Antibody Fv changes at the interface with guanylate kinase

The target is guanylate kinase from Mycoplasmatota: MLVLIGPSASGKTEIAKILIRDFGMKKLVTYTTRPARPGEQDGIDYHFVTVDEFKALDEAEEFVETTFYNGNYYGSRKRDVDMNKVVVLDPSGLNRLCALFGDSIVTVLLETAAETRIARMRMRGDREEDIARRISGDEAVFAPANMRRIDLVVQNNAADLKQLAADIHRFYCERMKKT

The starting Fv, with heavy (HC) and light (LC) chains each numbered sequentially: VH: DVQLQESGPSLVKPSQTLSLTCSVTGDSSIIANLSWIRKFPGNRLEYMGYVNYEDGTNYNPSLKSRISITRDTSKNQYYLDLNSVTTEDTATYYCANYNFDYWGQGTLVTVSA VL: DIVLTQSPATLSVTPGNSVSLSCRASQSIKDLLHWYQQKSHESPRLLIKYAKTLQSGIPSRFSGSGSGTDFTLSINSVETEDFGMYFCQQDYSYRKTFGGGTKLEIK

Folding the sequences together gives this model.
């Protein structure tokens, strides 16, 4: 399974979408107790479950890790981890997957220059004090010492996300042949 | 060059809420997850839970929804609330960063009538 | 929960001698076992991550070994500053647990 990791505005979510759309990868679909929003589909956007269903899975240790956020539970299921899937995670989730699944997990860090990330946050309307705080916070969170293993570092300073996705997919396919 | 320090009351009555603050200082003080750990009399350590940089939480189920961990990034402060305490909650309380390589000095909280 | 059993509960040693502290897990935790030292009136100090990885600033007389269920912390030529409590901790499960500790005391 391919794990994409990187700071805010690094392009990791957009690259994941391209990998799914253009390179035939599948999304690792998260379980949530949040009600589906209009236009969301069960099994595609999330596995929408009740709190009781989620807690039953959690008690059975079916999840890689669980998080409670804004009144709802989120978790990715161990049995849903697959060679042809991609996921965007934080360092905690990356470390858990590497520990549980070893070399079947391929990890890619997207690095983007601070000025490029600042420009992207300004374009989406973020406040300047929030931008500064996020740049500083992301440096600490995504430091290499916080991640157990990074298999590839990719510089995302250019606008050609499709080429970056192609390069990442090529690396992933070559790495998976050796396992 | 990151410093963590717990503060709050040293004595809490049974059935009350135990409320502690972890203050974080230093240039590299941003923490992926801020965790709370407690040490009971007799040297038993218990992991209580964390709050991450996106306000996601994960709590030890042994605390049965009595626990709340929150943060205020503008103050570089993290908060522990433990509801409905009993004498069994008497412990030294620590905050620690994601990797558990930085710990606060700990604060003893006694729960007594 | 994954139970970590540390032995011995107390270990008395003369400075200059070497010791080994044991931590046994109730199930395989691969290499997700970490070691901490806690001296009197101090907070815990991370010594070793992932069973074997010595942390920055920790003296080279400390080493870790093992995987699966059986883990060992070794201190080669114990110094007087080394006495205190030693804890193992696992995060193989997201329900992290600690061992009961080993007290290392001089003589």
């Amino acid at each position: 399974m391919l794990v994409l990791i990187g700071p805010s505005a690094s392009g990791k979510t957009e690259i994941a979408k391209i990998l799914i759309r253009d390179f035939g990868m599948k999304k690792l679909v998260t379980y949530t107790t949040r009600p589906a929003r209009p236009g969301e589909q069960d099994g595609i956007d999330y596995h929408f479950v009740t709190v009781d269903e989620f807690k039953a899975l959690d008690e059975a240790e079916e999840f890689v890790e669980t998080t409670f956020y804004n009144g709802n539970y989120y978790g990715s299921r161990k049995r849903d981890v697959d060679m042809n899937k991609v996921v965007v995670l934080d360092p905690s989730g990356l470390n858990r997957l590497c520990a549980l699944f070893g070399d079947s997990i391929v990890t890619v860090l997207l690095e983007t220059a601070a000025e490029t990330r600042i420009a992207r946050m300004r374009m989406r309307g973020d406040r300047e004090e929030d931008i500064a705080r996020r740049i500083s916070g992301d440096e600490a969170v995504f430091a290499p010492a916080n991640m157990r293993r990074i298999d590839l570092v990719v510089q995302n300073n250019a606008a050609d996300l499709k080429q970056l996705a192609a390069d990442i997919h090529r690396f992933y396919c070559e790495r998976m042949k050796k396992t | 060059d990151v410093q963590l320090q717990e503060s709050g009351p040293s004595l809490v009555k049974p059935s009350q809420t135990l409320s502690l603050t972890c203050s974080v200082t230093g240039d590299s003080s941003i923490i992926a997850n801020l965790s709370w750990i407690r040490k009971f009399p007799g040297n038993r350590l218990e992991y209580m839970g964390y709050v991450n940089y996106e306000d996601g939480t994960n709590y030890n189920p042994s605390l049965k929804s009595r626990i709340s961990i929150t943060r205020d990034t503008s103050k570089n402060q993290y908060y522990l609330d433990l509801n409905s305490v009993t004498t069994e909650d008497t412990a030294t309380y620590y905050c620690a960063n994601y990797n558990f390589d930085y710990w606060g000095q700990g604060t003893l909280v006694t729960v007594s009538a | 929960d994954i139970v970590l059993t540390q032995s011995p509960a107390t270990l008395s040693v003369t400075p200059g001698n070497s010791v080994s502290l044991s931590c046994r897990a109730s199930q395989s935790i691969k290499d997700l076992l970490h070691w901490y030292q806690q001296k009197s009136h101090e907070s815990p100090r991370l010594l070793i991550k992932y069973a074997k990885t010595l942390q920055s600033g920790i003296p080279s007389r400390f080493s870790g070994s093992g995987s699966g269920t059986d883990f060992t912390l070794s201190i080669n030529s114990v110094e007087t500053e080394d006495f205190g409590m030693y804890f193992c901790q696992q995060d193989y499960s997201y329900r992290k647990t600690f061992g009961g500790g080993t007290k290392l005391e001089i003589k």

All structures and binding effects here are model predictions, and experiments might show something different.

The first mutant was HC Y98E, in CDR-H3, where the tyrosine lay against target Ser92. It showed better predicted binding than the start and became the working design. The glutamate only grazed Ser92, so the contacts did not explain the gain.

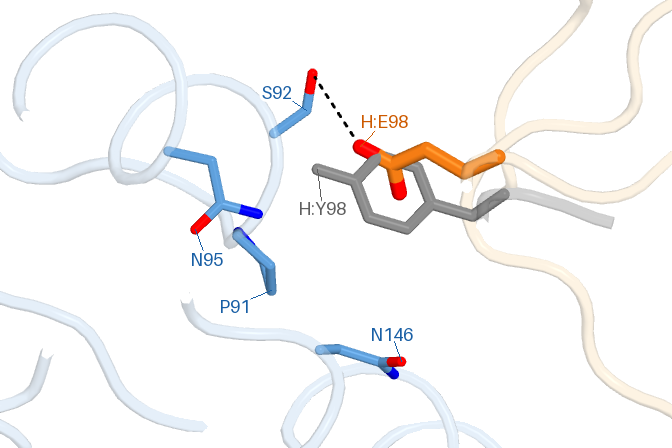
HC Y98E near target Ser92, Asn95 and Asn146, with the old side chain gray, the new one orange and target residues blue. In every panel, a dashed line is a polar contact in that particular model; only those that persist from model to model count as bonds in the text.

HC A32F replaced a CDR-H1 alanine that just brushed target Val141. According to the prediction, it bound no differently from the working design, so alanine stayed. The ring reached target Asp90, Pro91, Ser92 and Val141, but the extra contact brought no evident benefit.

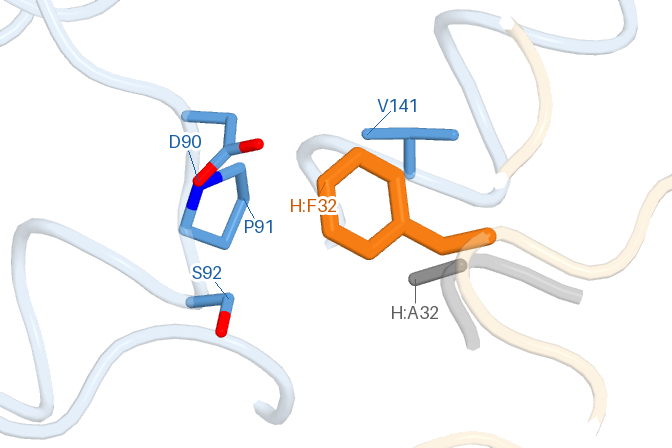
HC A32F with target Asp90, Pro91, Ser92 and Val141.

HC Y50A and LC K30I came together. The CDR-H2 tyrosine had hydrogen-bonded to target Glu65, and the CDR-L1 lysine to the backbone of target Leu100. Predicted affinity fell below that of the working design. Ala50 made no lasting contact, Ile30 rested on Leu100, and LC Arg95 lost its bonds to target Asp58. Losing polar contacts probably hurt, though neither change was tested alone.

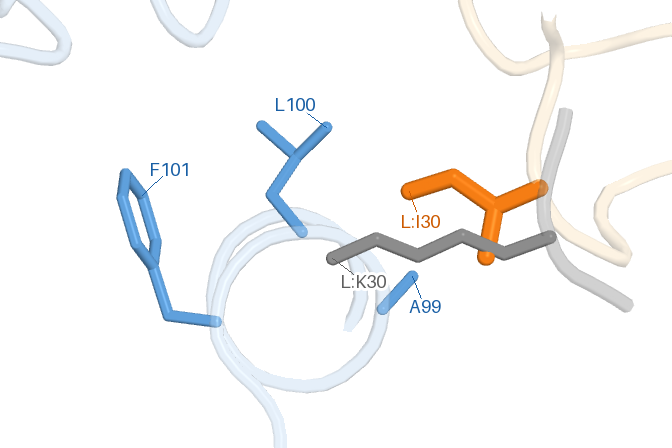
LC K30I with target Ala99, Leu100 and Phe101.

LC S93G removed a CDR-L3 side chain that skimmed target Glu61 and Arg96. The target was predicted to be held more tightly, and the change joined the working design. Gly93 hydrogen-bonded to Arg96 through its backbone, and LC Tyr94 shifted onto target Asp58, Glu61 and Phe63. Glycine's flexibility may have let the loop settle, outweighing lost hydrogen bonds from HC Tyr50 and LC Arg95.

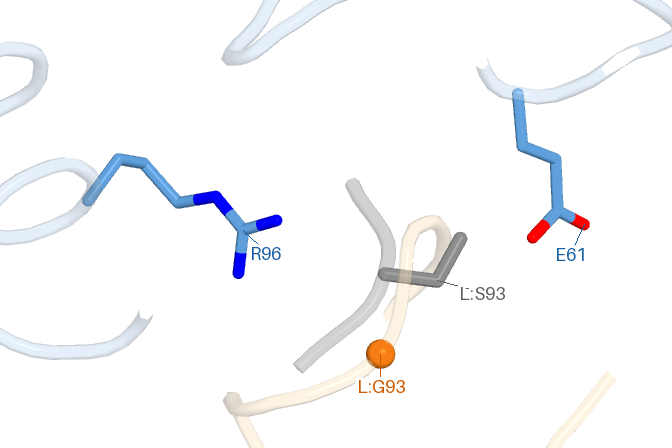
LC S93G with target Glu61 and Arg96.

HC A32F was tried again on this background, where the alanine sat against target Val141. It was dropped, with far worse predicted binding. The ring covered the same target residues as before, leaving no clear explanation in the contacts.

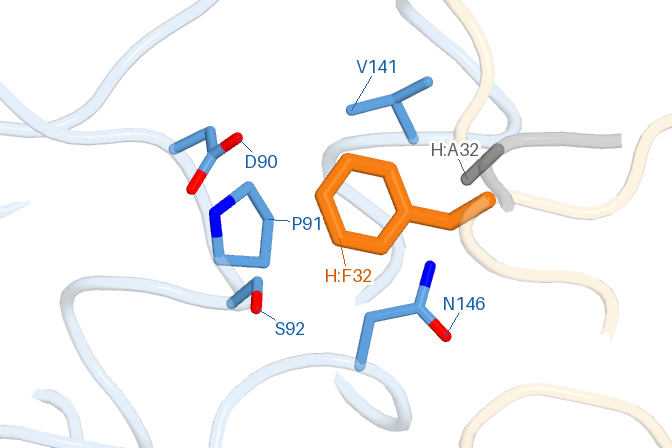
HC A32F with target Asp90, Pro91, Ser92, Val141 and Asn146.

HC I30N replaced a CDR-H1 isoleucine resting on target Gly137. Modelled binding was poorer. The asparagine kept that contact and hydrogen-bonded to target Ser136, but HC Glu54 lost a salt bridge to target Arg134. The new bonds presumably could not repay that loss and the cost of stripping water from an amide.

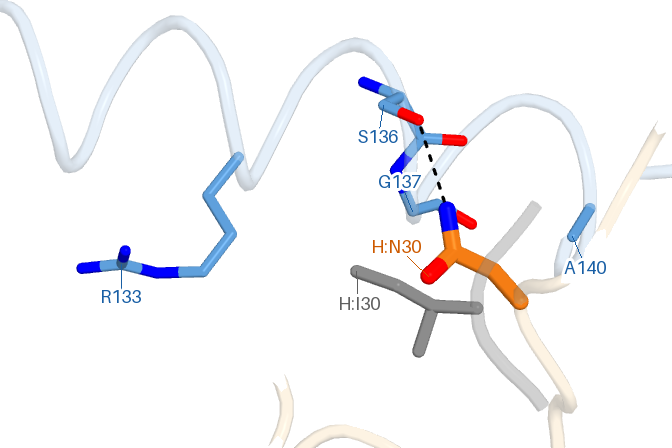
HC I30N with target Ser136 and Gly137.

HC N33H changed a CDR-H1 asparagine in slight contact with target Ser92. The prediction put it about even with the working design, and it was not kept. Histidine only brushed target Asp90 and Ser92, apparently adding little.

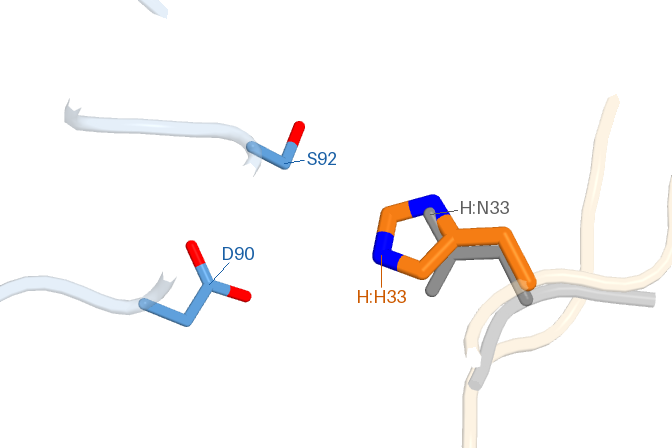
HC N33H with target Asp90 and Ser92.

Next, HC A32F was paired with HC E98Y, which restored the original tyrosine. Ala32 had contacted target Val141, and Glu98 had grazed target Asn146. Computed affinity rose above that of the working design, and both changes were carried forward. Phe32 covered target Asp90, Pro91, Ser92, Val141 and Asn146, while Tyr98 lay against Ser92 and Asn146 and hydrogen-bonded to target Asn95. Since A32F alone had done badly on this background, the phenylalanine seemed to need the tyrosine, perhaps because the rings filled one patch together.

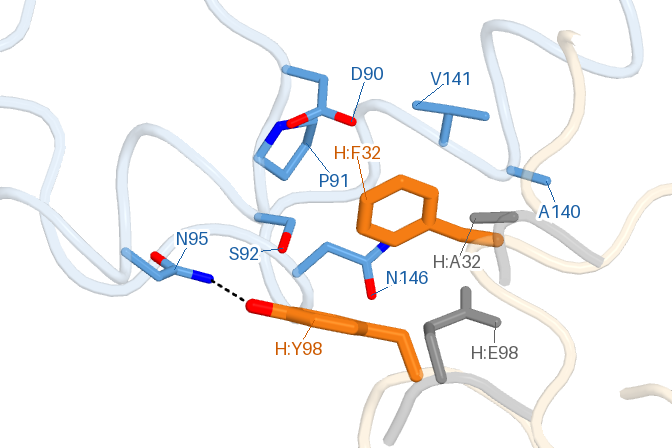
HC A32F and E98Y with target Pro91, Ser92, Asn95, Val141 and Asn146.

HC F32A with HC N99Y removed that phenylalanine and replaced a CDR-H3 asparagine hydrogen-bonded to target Asn146 and the Ala145 backbone. The modelled grip on the target was far weaker. Ala32 reached only Val141, Tyr99 bonded to the Asn146 backbone, and HC Tyr98 slipped off Asn146. Lost packing was a likely cause, but either change could have been responsible.

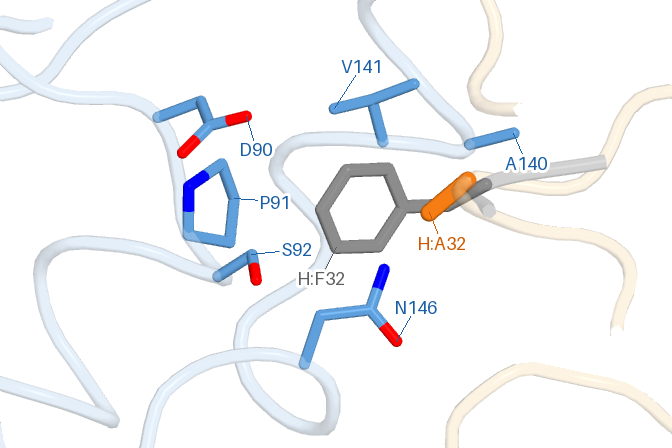
HC F32A with target Pro91, Ser92, Val141 and Asn146.

HC N33V revisited the asparagine at the edge of target Ser92. It was discarded, as predicted binding was far worse. Valine made no stable target contact, but so small a loss hardly explained the drop. With histidine tolerated earlier, the loop may need a polar or non-beta-branched residue here.

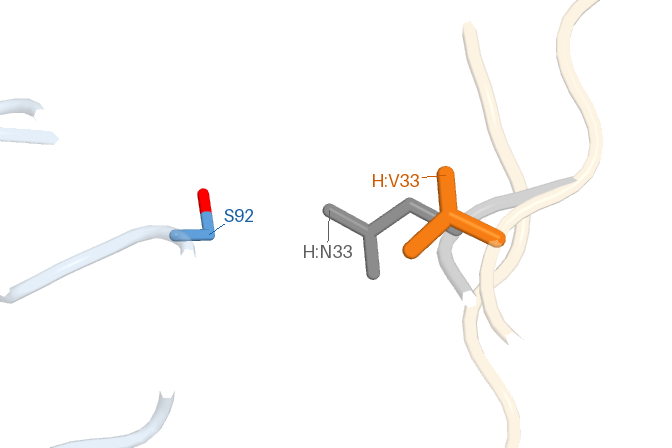
HC N33V with target Ser92.

HC F32G and LC D31N together removed the ring on the target's Pro91 and Val141 patch and a CDR-L1 salt bridge to target Arg148. The mutant showed far poorer predicted binding. Neither new residue held on to the target, and HC Asn99 lost its hydrogen bonds. New bonds elsewhere apparently could not compensate, and the blame could not be divided between the changes.

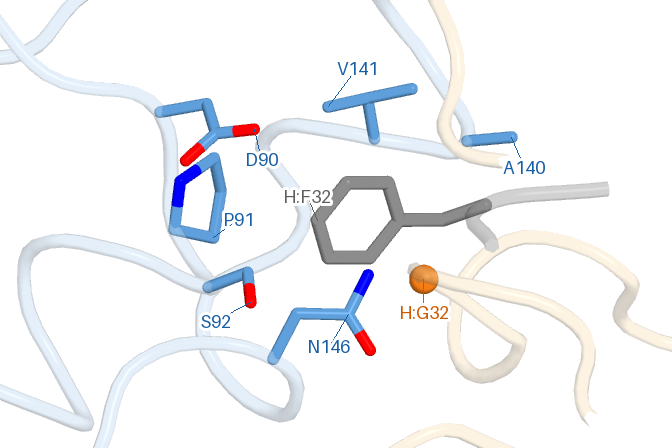
HC F32G with target Pro91, Ser92, Val141 and Asn146.

HC G56D was combined with LC Y94H. The CDR-H2 glycine had skimmed target Thr67, Phe68 and Tyr69, while the tyrosine had hydrogen-bonded to target Asp58 and leaned on Glu61 and Phe63. By the prediction, the pair bound far worse than the working design. The complex could not be modelled reliably, so the new contacts and the cause remained unknown.

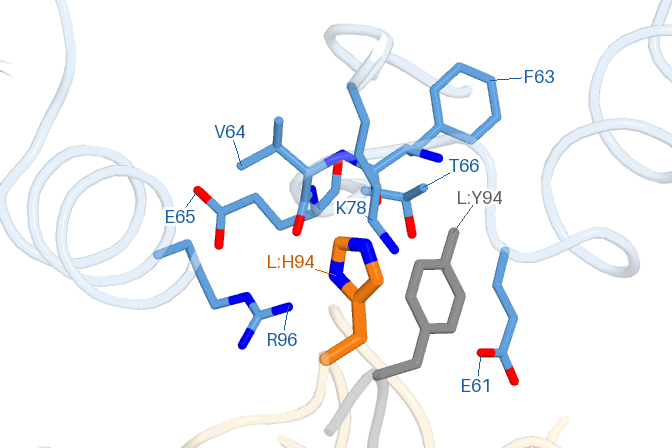
LC Y94H laid onto the earlier design's pose, with target Glu61, Phe63 and Glu65.

HC Y98Q replaced the tyrosine touching target Ser92, Asn95 and Asn146. Predicted affinity stood far below that of the working design. Glutamine offered only a hydrogen bond to Asn146, and HC Ile30 and Asn99 each lost a contact. As with glutamate, a flexible polar side chain seemed a poor partner for HC Phe32.

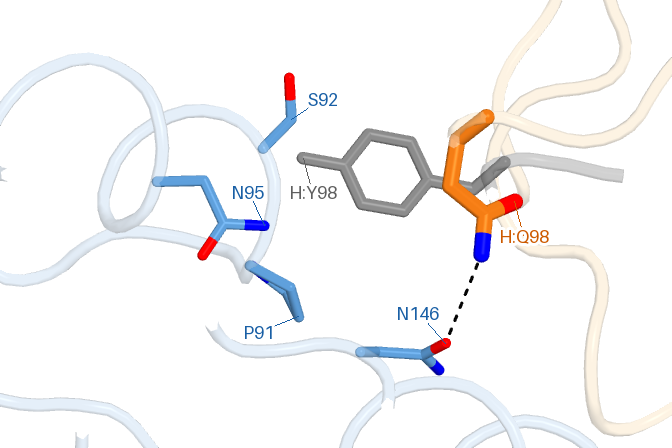
HC Y98Q with target Ser92, Asn95 and Asn146.

LC Y94E put an acid in place of the tyrosine on target Asp58, Glu61 and Phe63. The target was expected to be held far more weakly. The glutamate hydrogen-bonded to target Thr66 and lay against Glu65, but also sat close to Asp58. Charge repulsion on this acidic surface, plus the missing ring, probably accounted for the loss.

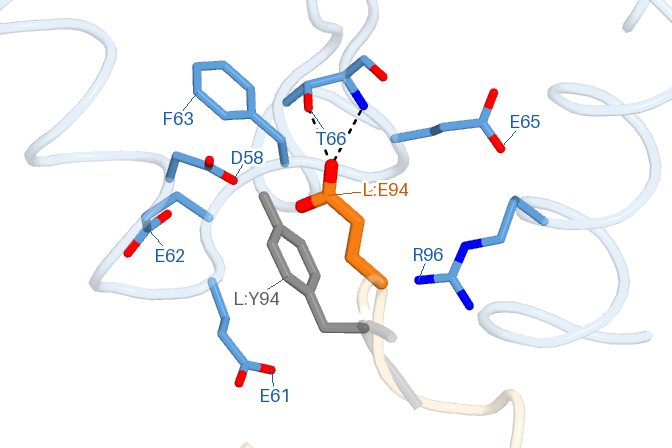
LC Y94E with target Asp58, Glu61, Phe63, Glu65 and Thr66.

HC T57K changed a CDR-H2 threonine that hydrogen-bonded to the backbone of target Phe68 through both its main chain and its hydroxyl. The prediction was no real gain or loss, so threonine stayed. Lysine kept the main-chain bond and lay along Phe68, which may have offset the missing hydroxyl.

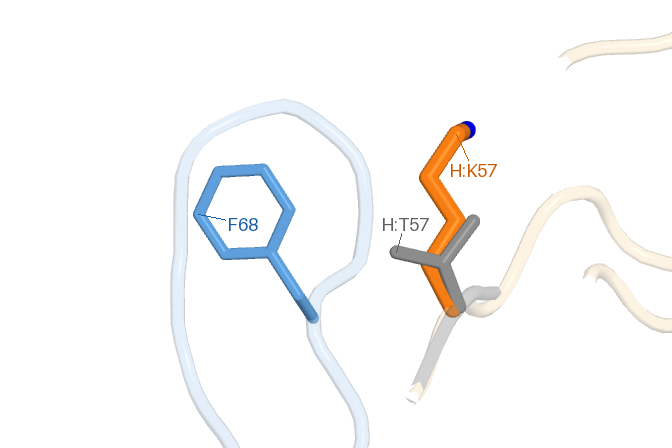
HC T57K with target Phe68.

LC Y50T shortened a CDR-L2 side chain resting on target Arg148. Modelled binding was essentially unchanged, and tyrosine was retained. Threonine did not stay in contact, but LC Leu32 now met Arg148, possibly covering for the ring.

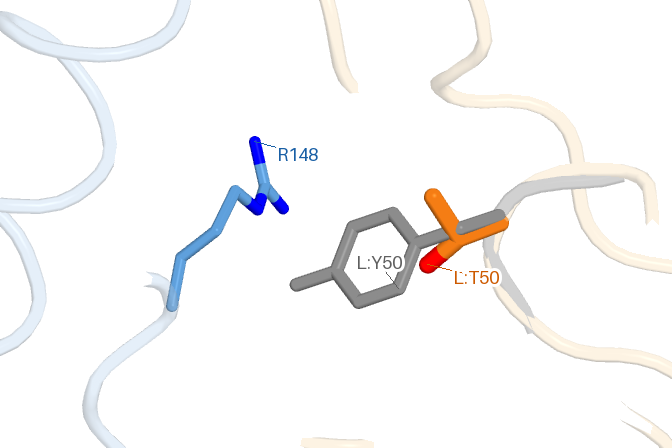
LC Y50T with target Arg148.

HC F32V with HC N52T shrank the residue spanning the target's Pro91 and Val141 patch and replaced a CDR-H2 asparagine that grazed target Thr67. The mutant was predicted to bind far worse than the working design. Val32 reached only Val141, Thr52 had no persistent contact, and HC Ile30 left target Gly137. This again suggested a need for bulk at HC 32, although N52T may have contributed.

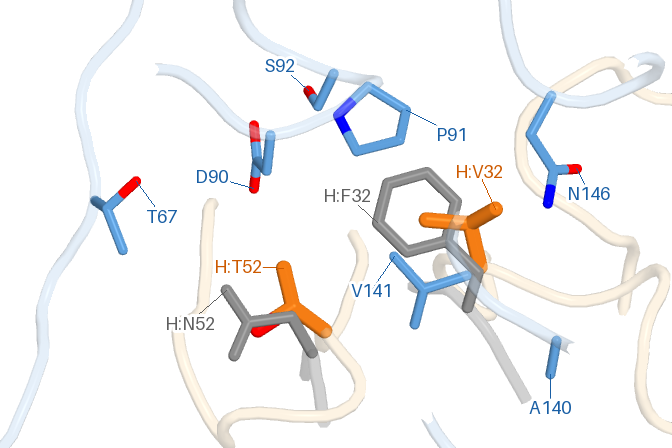
HC F32V and N52T with target Thr67, Pro91, Ser92 and Val141.

The best design carried HC A32F and LC S93G, with HC Tyr98 back as it began. It had a confidently modelled interface and far better predicted binding than the start: VH: DVQLQESGPSLVKPSQTLSLTCSVTGDSSIIFNLSWIRKFPGNRLEYMGYVNYEDGTNYNPSLKSRISITRDTSKNQYYLDLNSVTTEDTATYYCANYNFDYWGQGTLVTVSA VL: DIVLTQSPATLSVTPGNSVSLSCRASQSIKDLLHWYQQKSHESPRLLIKYAKTLQSGIPSRFSGSGSGTDFTLSINSVETEDFGMYFCQQDYGYRKTFGGGTKLEIK

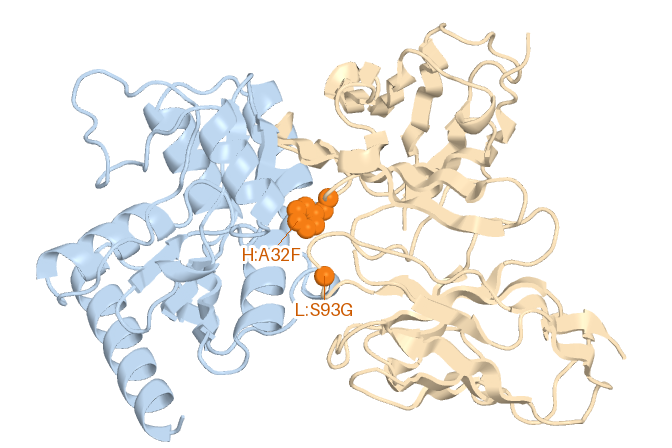
The final complex, with the target pale blue, the binder pale orange and side chains differing from the start as orange spheres.

For this target, the predictions favored aromatic rings together at HC 32 and 98, covering the target surface around Pro91, Ser92, Val141 and Asn146. Phe32 helped only alongside Tyr98. In CDR-L3 they favored glycine at LC 93, bonding to target Arg96, and tyrosine at LC 94 against target Asp58, Glu61 and Phe63. Isoleucine was preferred to asparagine at HC 30, and asparagine or histidine to valine at HC 33.

HC Asn99 on target Asn146 and LC Asp31 on target Arg148 looked worth preserving, though neither was changed alone. HC 57 tolerated lysine with its backbone bond intact, and LC 50 tolerated threonine. The predictions argued against an acid at LC 94, against glutamate or glutamine at HC 98 beside Phe32, and, less directly, against shrinking Phe32 once Tyr98 was in place.